# Side-chain replacements in a minibinder against cyclic pyranopterin monophosphate synthase

The starting design is a 65-residue minibinder whose three helices lie across a helix, a strand and a loop of its target, cyclic pyranopterin monophosphate synthase.

Target sequence: MSKLSHFNNKGEAHMVDVGAKAITHRRAVTGGEISMHAETLALIVQGTHKKGDVLGIARVAGIMAAKQTANLVPLCHPLALTHVDLELDVNEPENKVMCRCTVETDGKTGVEMEALAATQVALLTIYDMCKAVDRGMIMGNVRLLEKEGGKTGYWSSEA

Starting sequence: SGRRARQKEIIRRFANALNSPEGDRLLEALYRRLQAAGGGEKEAVMREFMPRFYALAERLYRESQ

Folding the sequences together gives this model.
């Protein structure tokens, strides 16, 4: 039998039943990146912000997305997040902006989707703000890096 | 080094602000303004709101000292 948790044995979509699960501390860390031309990155780094505060705006957008994930991912349970931390770091040697997002909650389900959505939307916002000067930017390597909590406990992509 | 440590501190203060009850209200207000804005107006809305987020971050940091 398939382990697709959003489908019952008849193949019908449904939300995962969480009624019997304990409320525990849950944490997820995701990462991703957007690569660009060196000239595009220089515009972001200079902080001149002809289009505004690119990294600041991307941080806000990502944090908003984490808090609104249940409205974006149809079968995701609504969660009251206790913490969203979104870091955007410039990697000049590789011409990238790197995103790392940590999301925490006290709840019955994990926050992997919230962290993934935050990372994706932060990168998408950088793309949107800079697309006039660099349509070829590549968003990629978006993935779960760590999770904690729930029945399965700790997991890391580096393990 | 010192520049990178300063950058990380700014990011931390920003995250703390957005995780506060006041930050939640400011984010909700931003969301409503963006939903009401036409396509050409959204850049101006963000320009209006970003200083508010930075000001909140600084105030909450000062109050925590």
């Amino acid at each position: 039998m398939s382990k697709l948790s959003h489908f019952n044995n008849k193949g019908e979509a449904h939300m995962v039943d969480v009624g019997a699960k304990a409320i525990t501390h849950r944490r997820a860390v995701t990462g991703g990146e957007i690569s660009m031309h060196a000239e595009t990155l220089a515009l972001i780094v200079q902080g001149t912000h002809k289009k505004g505060d690119v990294l600041g705006i991307a941080r806000v957008a990502g944090i908003m997305a984490a808090k609104q994930t249940a409205n974006l991912v149809p079968l995701c349970h609504p969660l009251a997040l206790t913490h969203v931390d979104l870091e955007l770091d410039v990697n000049e040697p590789e011409n990238k902006v790197m995103c790392r997002c940590t999301v925490e909650t006290d709840g019955k389900t994990g926050v992997e989707m919230e962290a993934l959505a935050a990372t994706q939307v932060a990168l998408l916002t950088i793309y949107d703000m800079c697309k006039a000067v660099d349509r070829g930017m590549i968003m990629g390597n978006v993935r779960l890096l760590e999770k904690e909590g729930g029945k399965t406990g700790y997991w890391s992509s580096e393990a | 080094s010192g520049r990178r440590a300063r950058q990380k501190e700014i990011i931390r203060r920003f995250a703390n602000a957005l995780n506060s009850p006041e930050g939640d209200r400011l984010l909700e207000a931003l969301y409503r303004r963006l939903q009401a804005a036409g396509g050409g107006e959204k850049e101006a809305v963000m320009r209006e709101f970003m200083p508010r987020f930075y000001a909140l971050a600084e105030r909450l940091y000062r109050e925590s000292q």

Every structure and outcome here is a model's prediction, and none comes from experiment.

Binder residues F14, L18, L27, L30, Y31, M46, M50 and F53 cover a hydrophobic stripe formed by target I57, V60, I63 and M64. Binder I11, A15 and N19 follow the target strand from H83 to E87. Binder D24 pairs with target K67, and binder Y54 hydrogen-bonds to target D53.

Each trial makes replacements in the reference, the best binder design so far, and is judged against it.

## Trial 1: M50→Y

The model predicts impaired binding for M50→Y. The helix 3 methionine rests against target G56, I57 and V60, whereas the variant cannot be placed reliably. A rigid ring may fit poorly where a flexible chain lay.

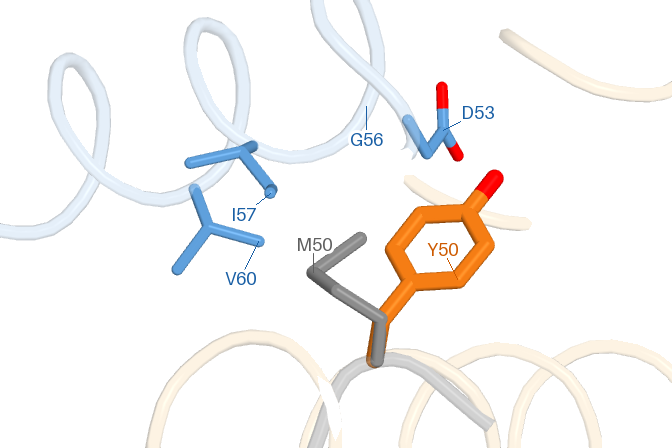
M50→Y overlaid on the reference pose near target G56, I57 and V60, with the old side chain gray, the new one orange and target residues blue. Only one of the repeated predictions is pictured each time, with dashes for its possible hydrogen bonds; the discussion ignores those that don't recur across predictions.

## Trial 2: L27→Y

Once L27→Y is made, the predicted interaction is undermined. The helix 2 leucine meets target M64 and K67, and with tyrosine no dependable binding mode emerges. The larger side chain probably crowds the target helix.

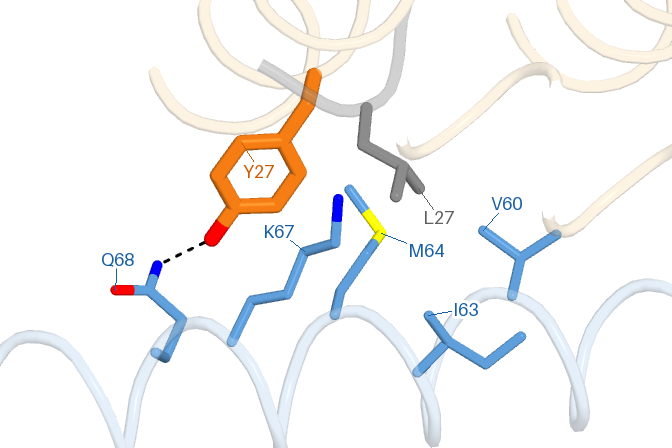
L27→Y beside target M64 and K67.

## Trial 3: Y31→I + E43→D

In the model, Y31→I + E43→D hurts binding. Binder Y31 covers target M64 and Q68, while E43 only grazes target K50. Losing the ring seems the likelier cause, but the variant's placement is uncertain and neither replacement is tested alone.

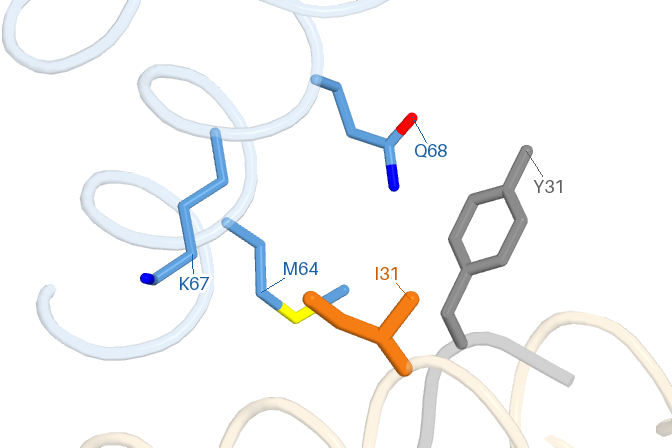
Y31→I beside target M64, K67 and Q68.

## Trial 4: G2→E + Q7→E + E43→D

The prediction for G2→E + Q7→E + E43→D is unaltered binding, so the reference stands. Position 2 stays clear of the target, E7 brushes target T48, and D43 loses a marginal contact. Tolerance of D43 here further implicates Y31→I in trial 3.

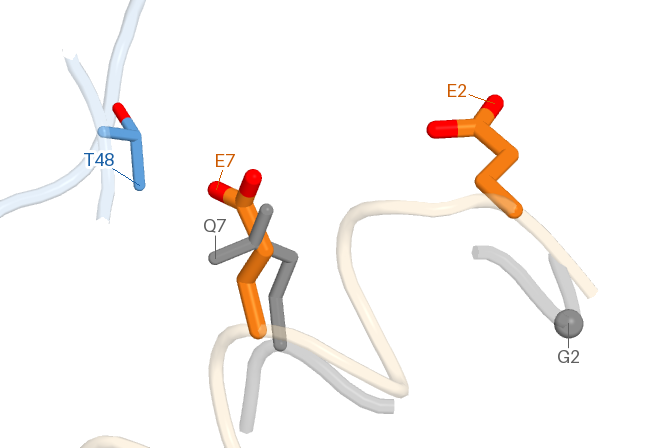
Q7→E and G2→E with target T48.

## Trial 5: M46→L

With M46→L, the modelled interaction weakens. Methionine reaches from helix 3 to target I57 and V60, but the leucine variant has no convincing placement. Both residues are hydrophobic, which suggests that reach or shape matters.

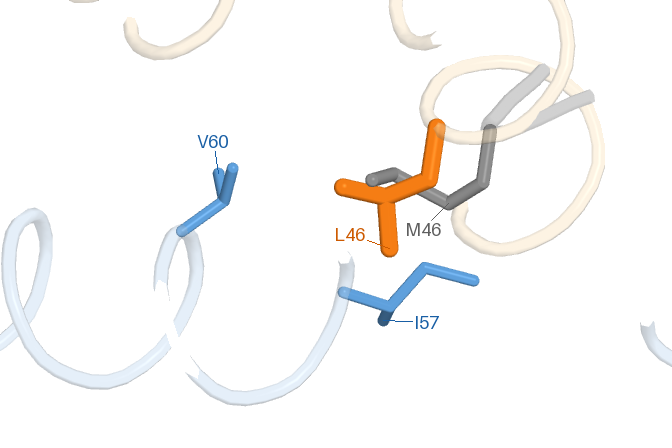
M46→L beside target I57 and V60.

## Trial 6: A15→N

A15→N greatly helps predicted binding and is carried forward. The helix 1 alanine simply rests on target D85. Asparagine keeps that contact and adds hydrogen bonds to target D85 and the backbone of target L86. An amide both donates and accepts hydrogen bonds, which plausibly suits this exposed strand.

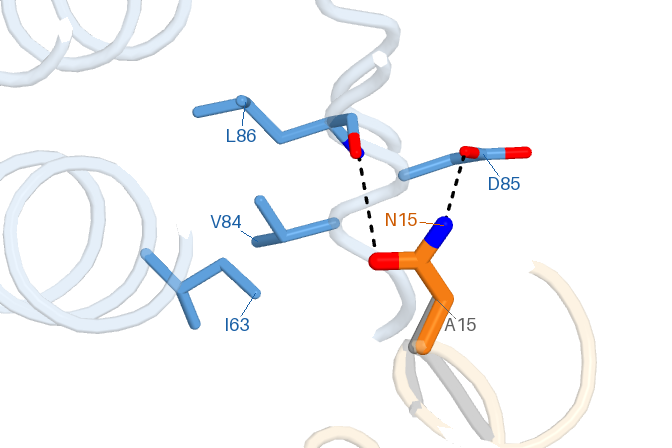
A15→N beside target V84, D85 and L86.

## Trial 7: F14→L

The model reports impaired binding for F14→L. Phenylalanine spans target R59 and V60, whereas the smaller leucine scarcely reaches the arginine. Binder N19 also loses its hydrogen bond to target H83. In this background, nothing appears to offset the losses.

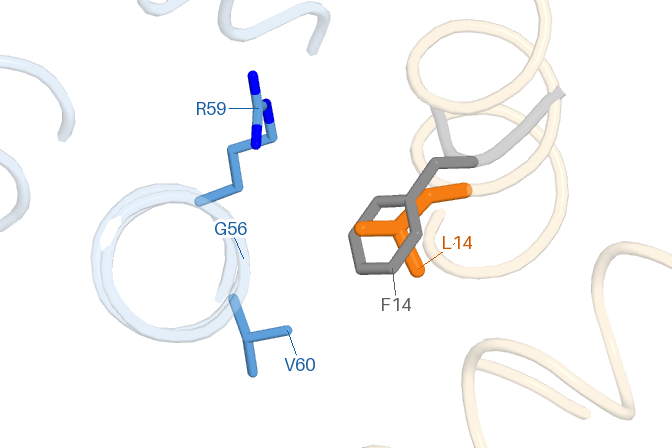
F14→L beside target G56, R59 and V60.

## Trial 8: D24→E + L27→V

Once D24→E + L27→V is made, the computed interaction is severely undermined. The pair lengthens the acid that bridges to target K67 and shortens the side chain lying on target M64 and K67. Without a trustworthy structure, their effects cannot be separated.

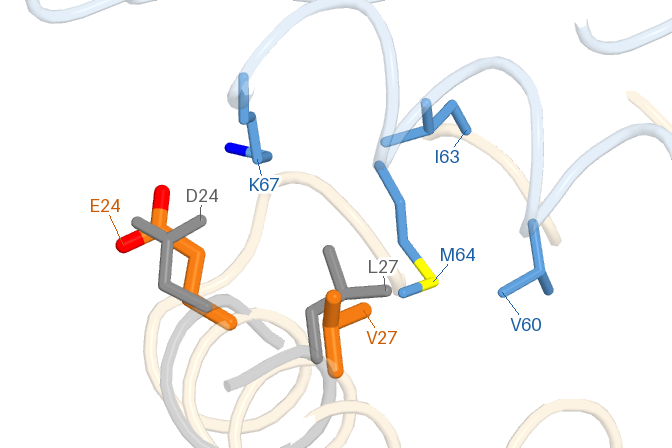
D24→E and L27→V beside target M64 and K67.

## Trial 9: N15→L + L30→R + F53→A

N15→L + L30→R + F53→A badly hurts predicted binding. The replacements remove the amide bonded to the target strand, bring a charge beside target M64 and take a ring off target V60. Any of these could contribute, and the variant's position is unresolved.

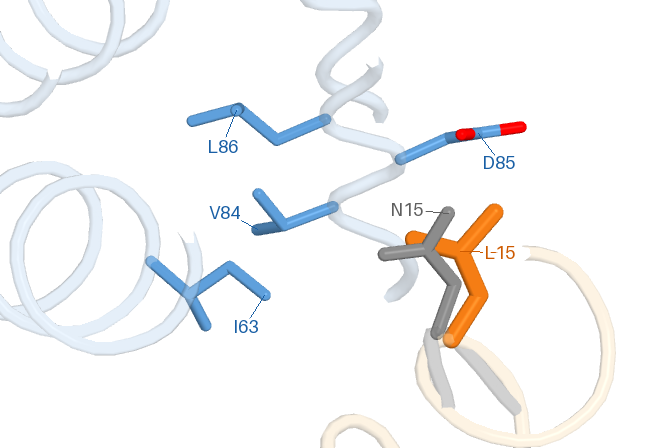
N15→L overlaid on the reference pose near target D85 and L86.

## Trial 10: I11→D + N15→T + R47→Q

The model predicts improved binding for I11→D + N15→T + R47→Q, and all three enter the reference. Where I11 only leaned on target R59, D11 adds a salt bridge to it and a hydrogen bond to target H49. Q47 bonds to the backbone of target K51, whereas R47 had no stable partner. These gains apparently outweigh the hydrogen bonds lost at binder positions 15 and 19.

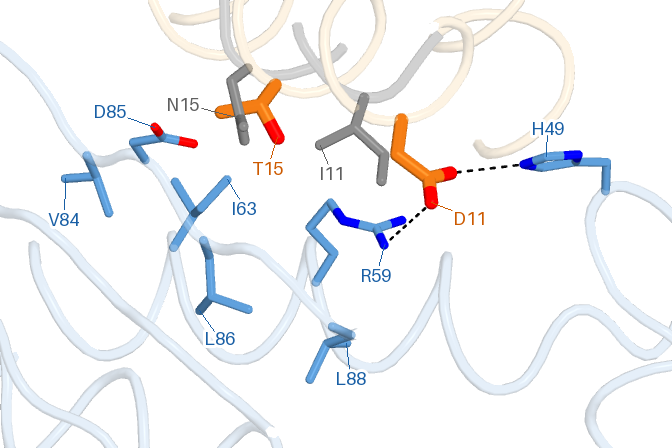
I11→D and N15→T beside target H49, R59 and D85.

## Trial 11: T15→N

After T15→N, the predicted interaction is essentially preserved, and the reference keeps threonine. Asparagine regains the backbone bond to target L86, though not the bond to target D85. Meanwhile binder D11 trades its bond to target H49 for one to the backbone of target L88, so gains and losses may cancel.

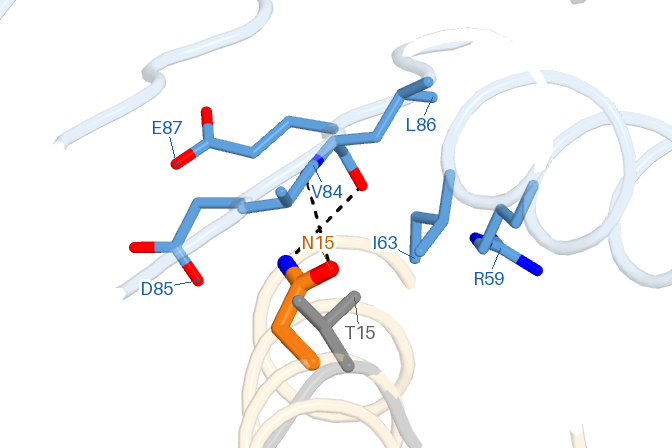
T15→N beside target D85 and L86.

## Trial 12: I10→L

I10→L hurts binding in the model. Isoleucine sits against target H49, which leucine hardly reaches, and binder Q7 and D11 lose their contacts with that histidine too. Isoleucine's branching may help organize this cluster.

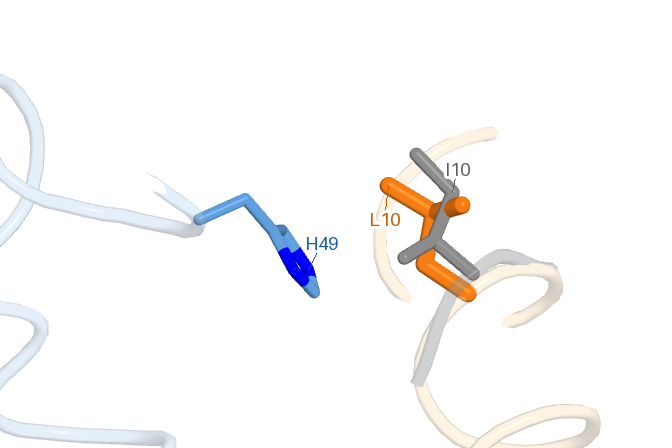
I10→L beside target H49.

## Trial 13: D11→S + R13→Y + L26→R

The prediction for D11→S + R13→Y + L26→R is greatly impaired binding. Serine gives up the salt bridge to target R59 and the hydrogen bond to target H49, and binder Q47 loses its backbone bond. Positions 13 and 26 have no lasting target contact before or after, making D11→S the leading suspect.

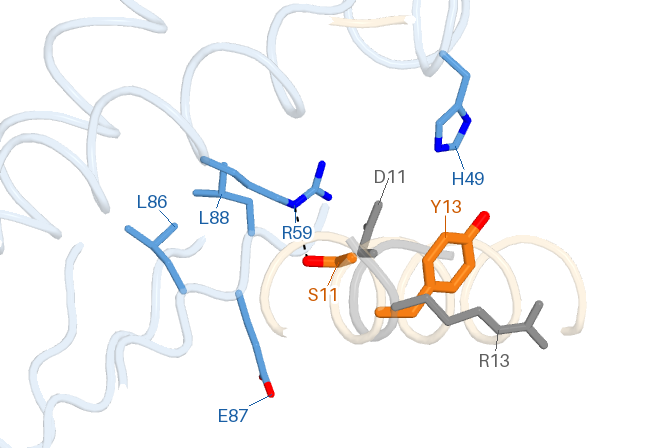
D11→S and R13→Y with target H49 and R59.

## Trial 14: R3→V + L34→M

With R3→V + L34→M, the modelled interaction is weakened. Only glancing contacts disappear, those of R3 with target V45 and of L34 with target M64, and they do not readily explain the result.

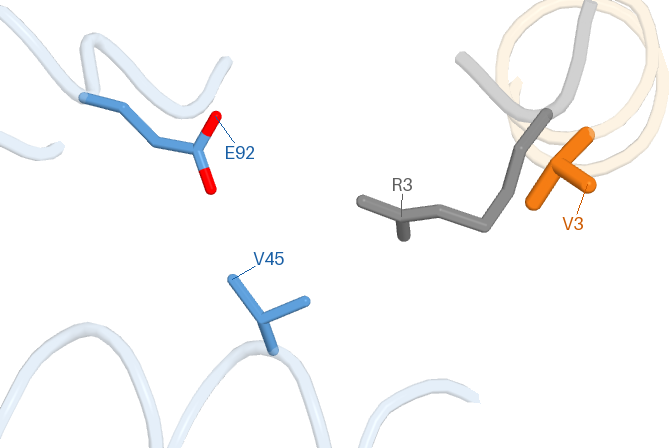
R3→V with target V45 and E92.

## Trial 15: F14→L + T15→N

F14→L + T15→N helps predicted binding and gives the new reference. L14 keeps contact with target R59 but leaves target V60, while N15 bonds to both target D85 and the backbone of target L86.

F14→L was unfavorable in trial 7, before D11 and Q47 were present, and T15→N alone was neutral in trial 11. Perhaps the smaller leucine now lets asparagine settle against the strand. A replacement's value can depend on its neighbors.

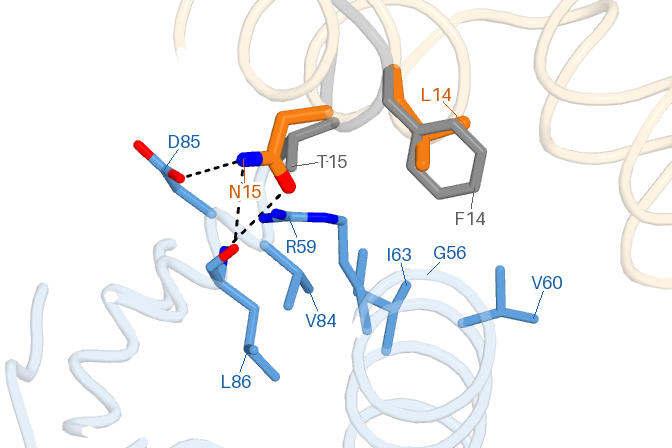
F14→L and T15→N beside target R59, V60, D85 and L86.

## Trial 16: Q7→S

The model reports impaired binding for Q7→S. Glutamine lies against target T48 and H49, and serine seems too short to reach them. Binder I10 and D11 also lose their hold on target H49, again suggesting an interdependent cluster.

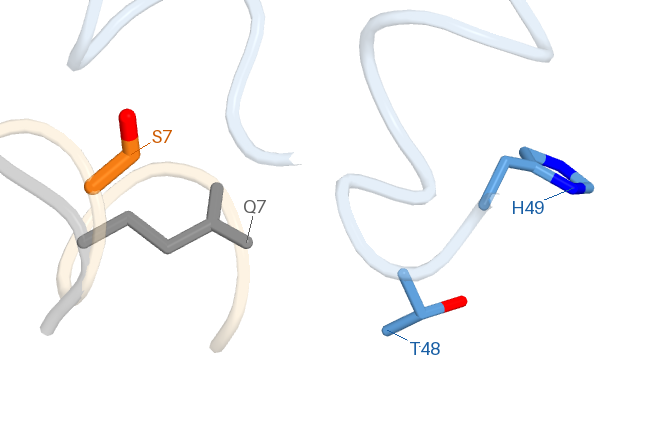
Q7→S beside target T48 and H49.

## Trial 17: Q7→S + K8→D + L27→F

Once Q7→S + K8→D + L27→F is made, the predicted interaction is sharply undermined. F27 extends leucine's contact with target M64 to target V60, I63 and K67, but more contact need not mean a better fit. Q7→S is unfavorable by itself, and K8→D removes a salt bridge to target D89, probably adding to the cost.

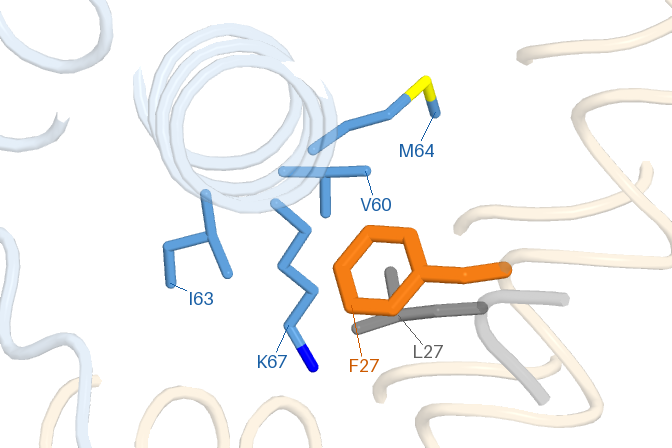
L27→F beside target V60, I63, M64 and K67.

## Trial 18: N15→T + L18→F

N15→T + L18→F hurts computed binding. Threonine hydrogen-bonds to target R59 and D85 but loses the backbone of target L86. F18 spreads from target I63 onto target R59 and V60, while binder L14 and L27 lose their packing. The ring may be displacing its neighbors.

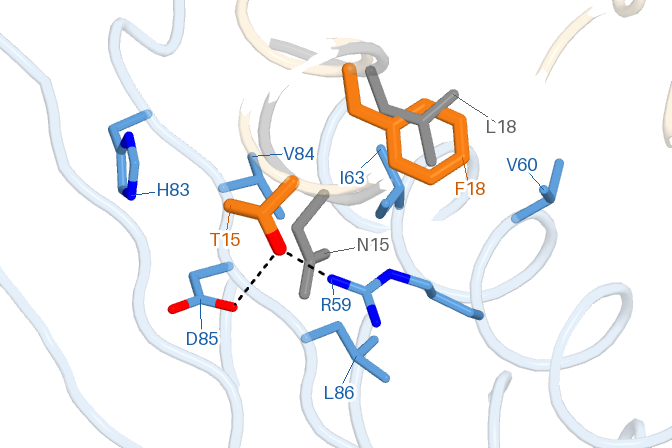
N15→T and L18→F beside target R59, V60, I63 and D85.

## Trial 19: N19→M

The model predicts unaltered binding for N19→M, so asparagine stays. Methionine keeps contact with target H83 and V84 and reaches target K67, but gives up the backbone bond to target V84. Binder N15 takes over that bond while losing its own to target D85, an apparently even exchange.

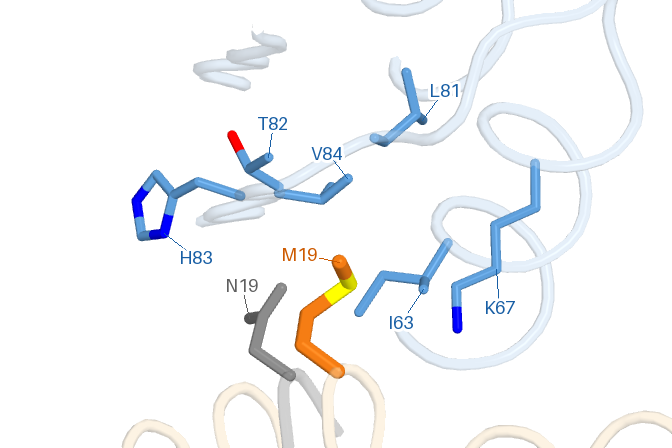
N19→M beside target K67, H83 and V84.

## The final design: I11→D + F14→L + A15→N + R47→Q

The best design is that of trial 15. Its interface is modelled with confidence, and it is predicted to bind far better than the start.

Final sequence: SGRRARQKEIDRRLNNALNSPEGDRLLEALYRRLQAAGGGEKEAVMQEFMPRFYALAERLYRESQ

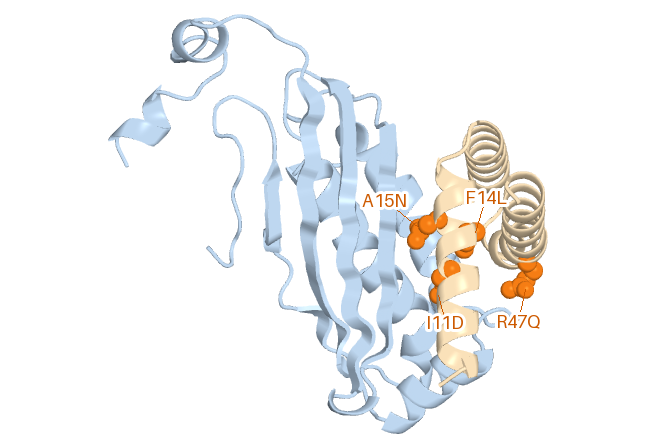
The final complex, with the target pale blue, the binder pale orange and side chains that differ from the start as orange spheres.

## What the target wants from a binder

Over the target's hydrophobic stripe, the predictions favor binder L18, L27, L30, Y31, M46, M50 and F53. Shape appears to matter: variants with aromatic rings at 18, 27 or 50, leucine at 46 or isoleucine at 31 all fare worse, although some carry other replacements. Leucine at 14 is favored only alongside D11, N15 and Q47.

Around this core, the predictions favor matched polar groups: aspartate at 11 for target R59 and H49, asparagine at 15 for target D85 and L86, and glutamine at 47 for the backbone of target K51. Binder K8 and D24 complement target D89 and K67, while position 19 accepts asparagine or methionine. The predictions argue against removing these charge pairs, and against shortening binder Q7 or reshaping I10, which appear to work with D11 to hold target H49.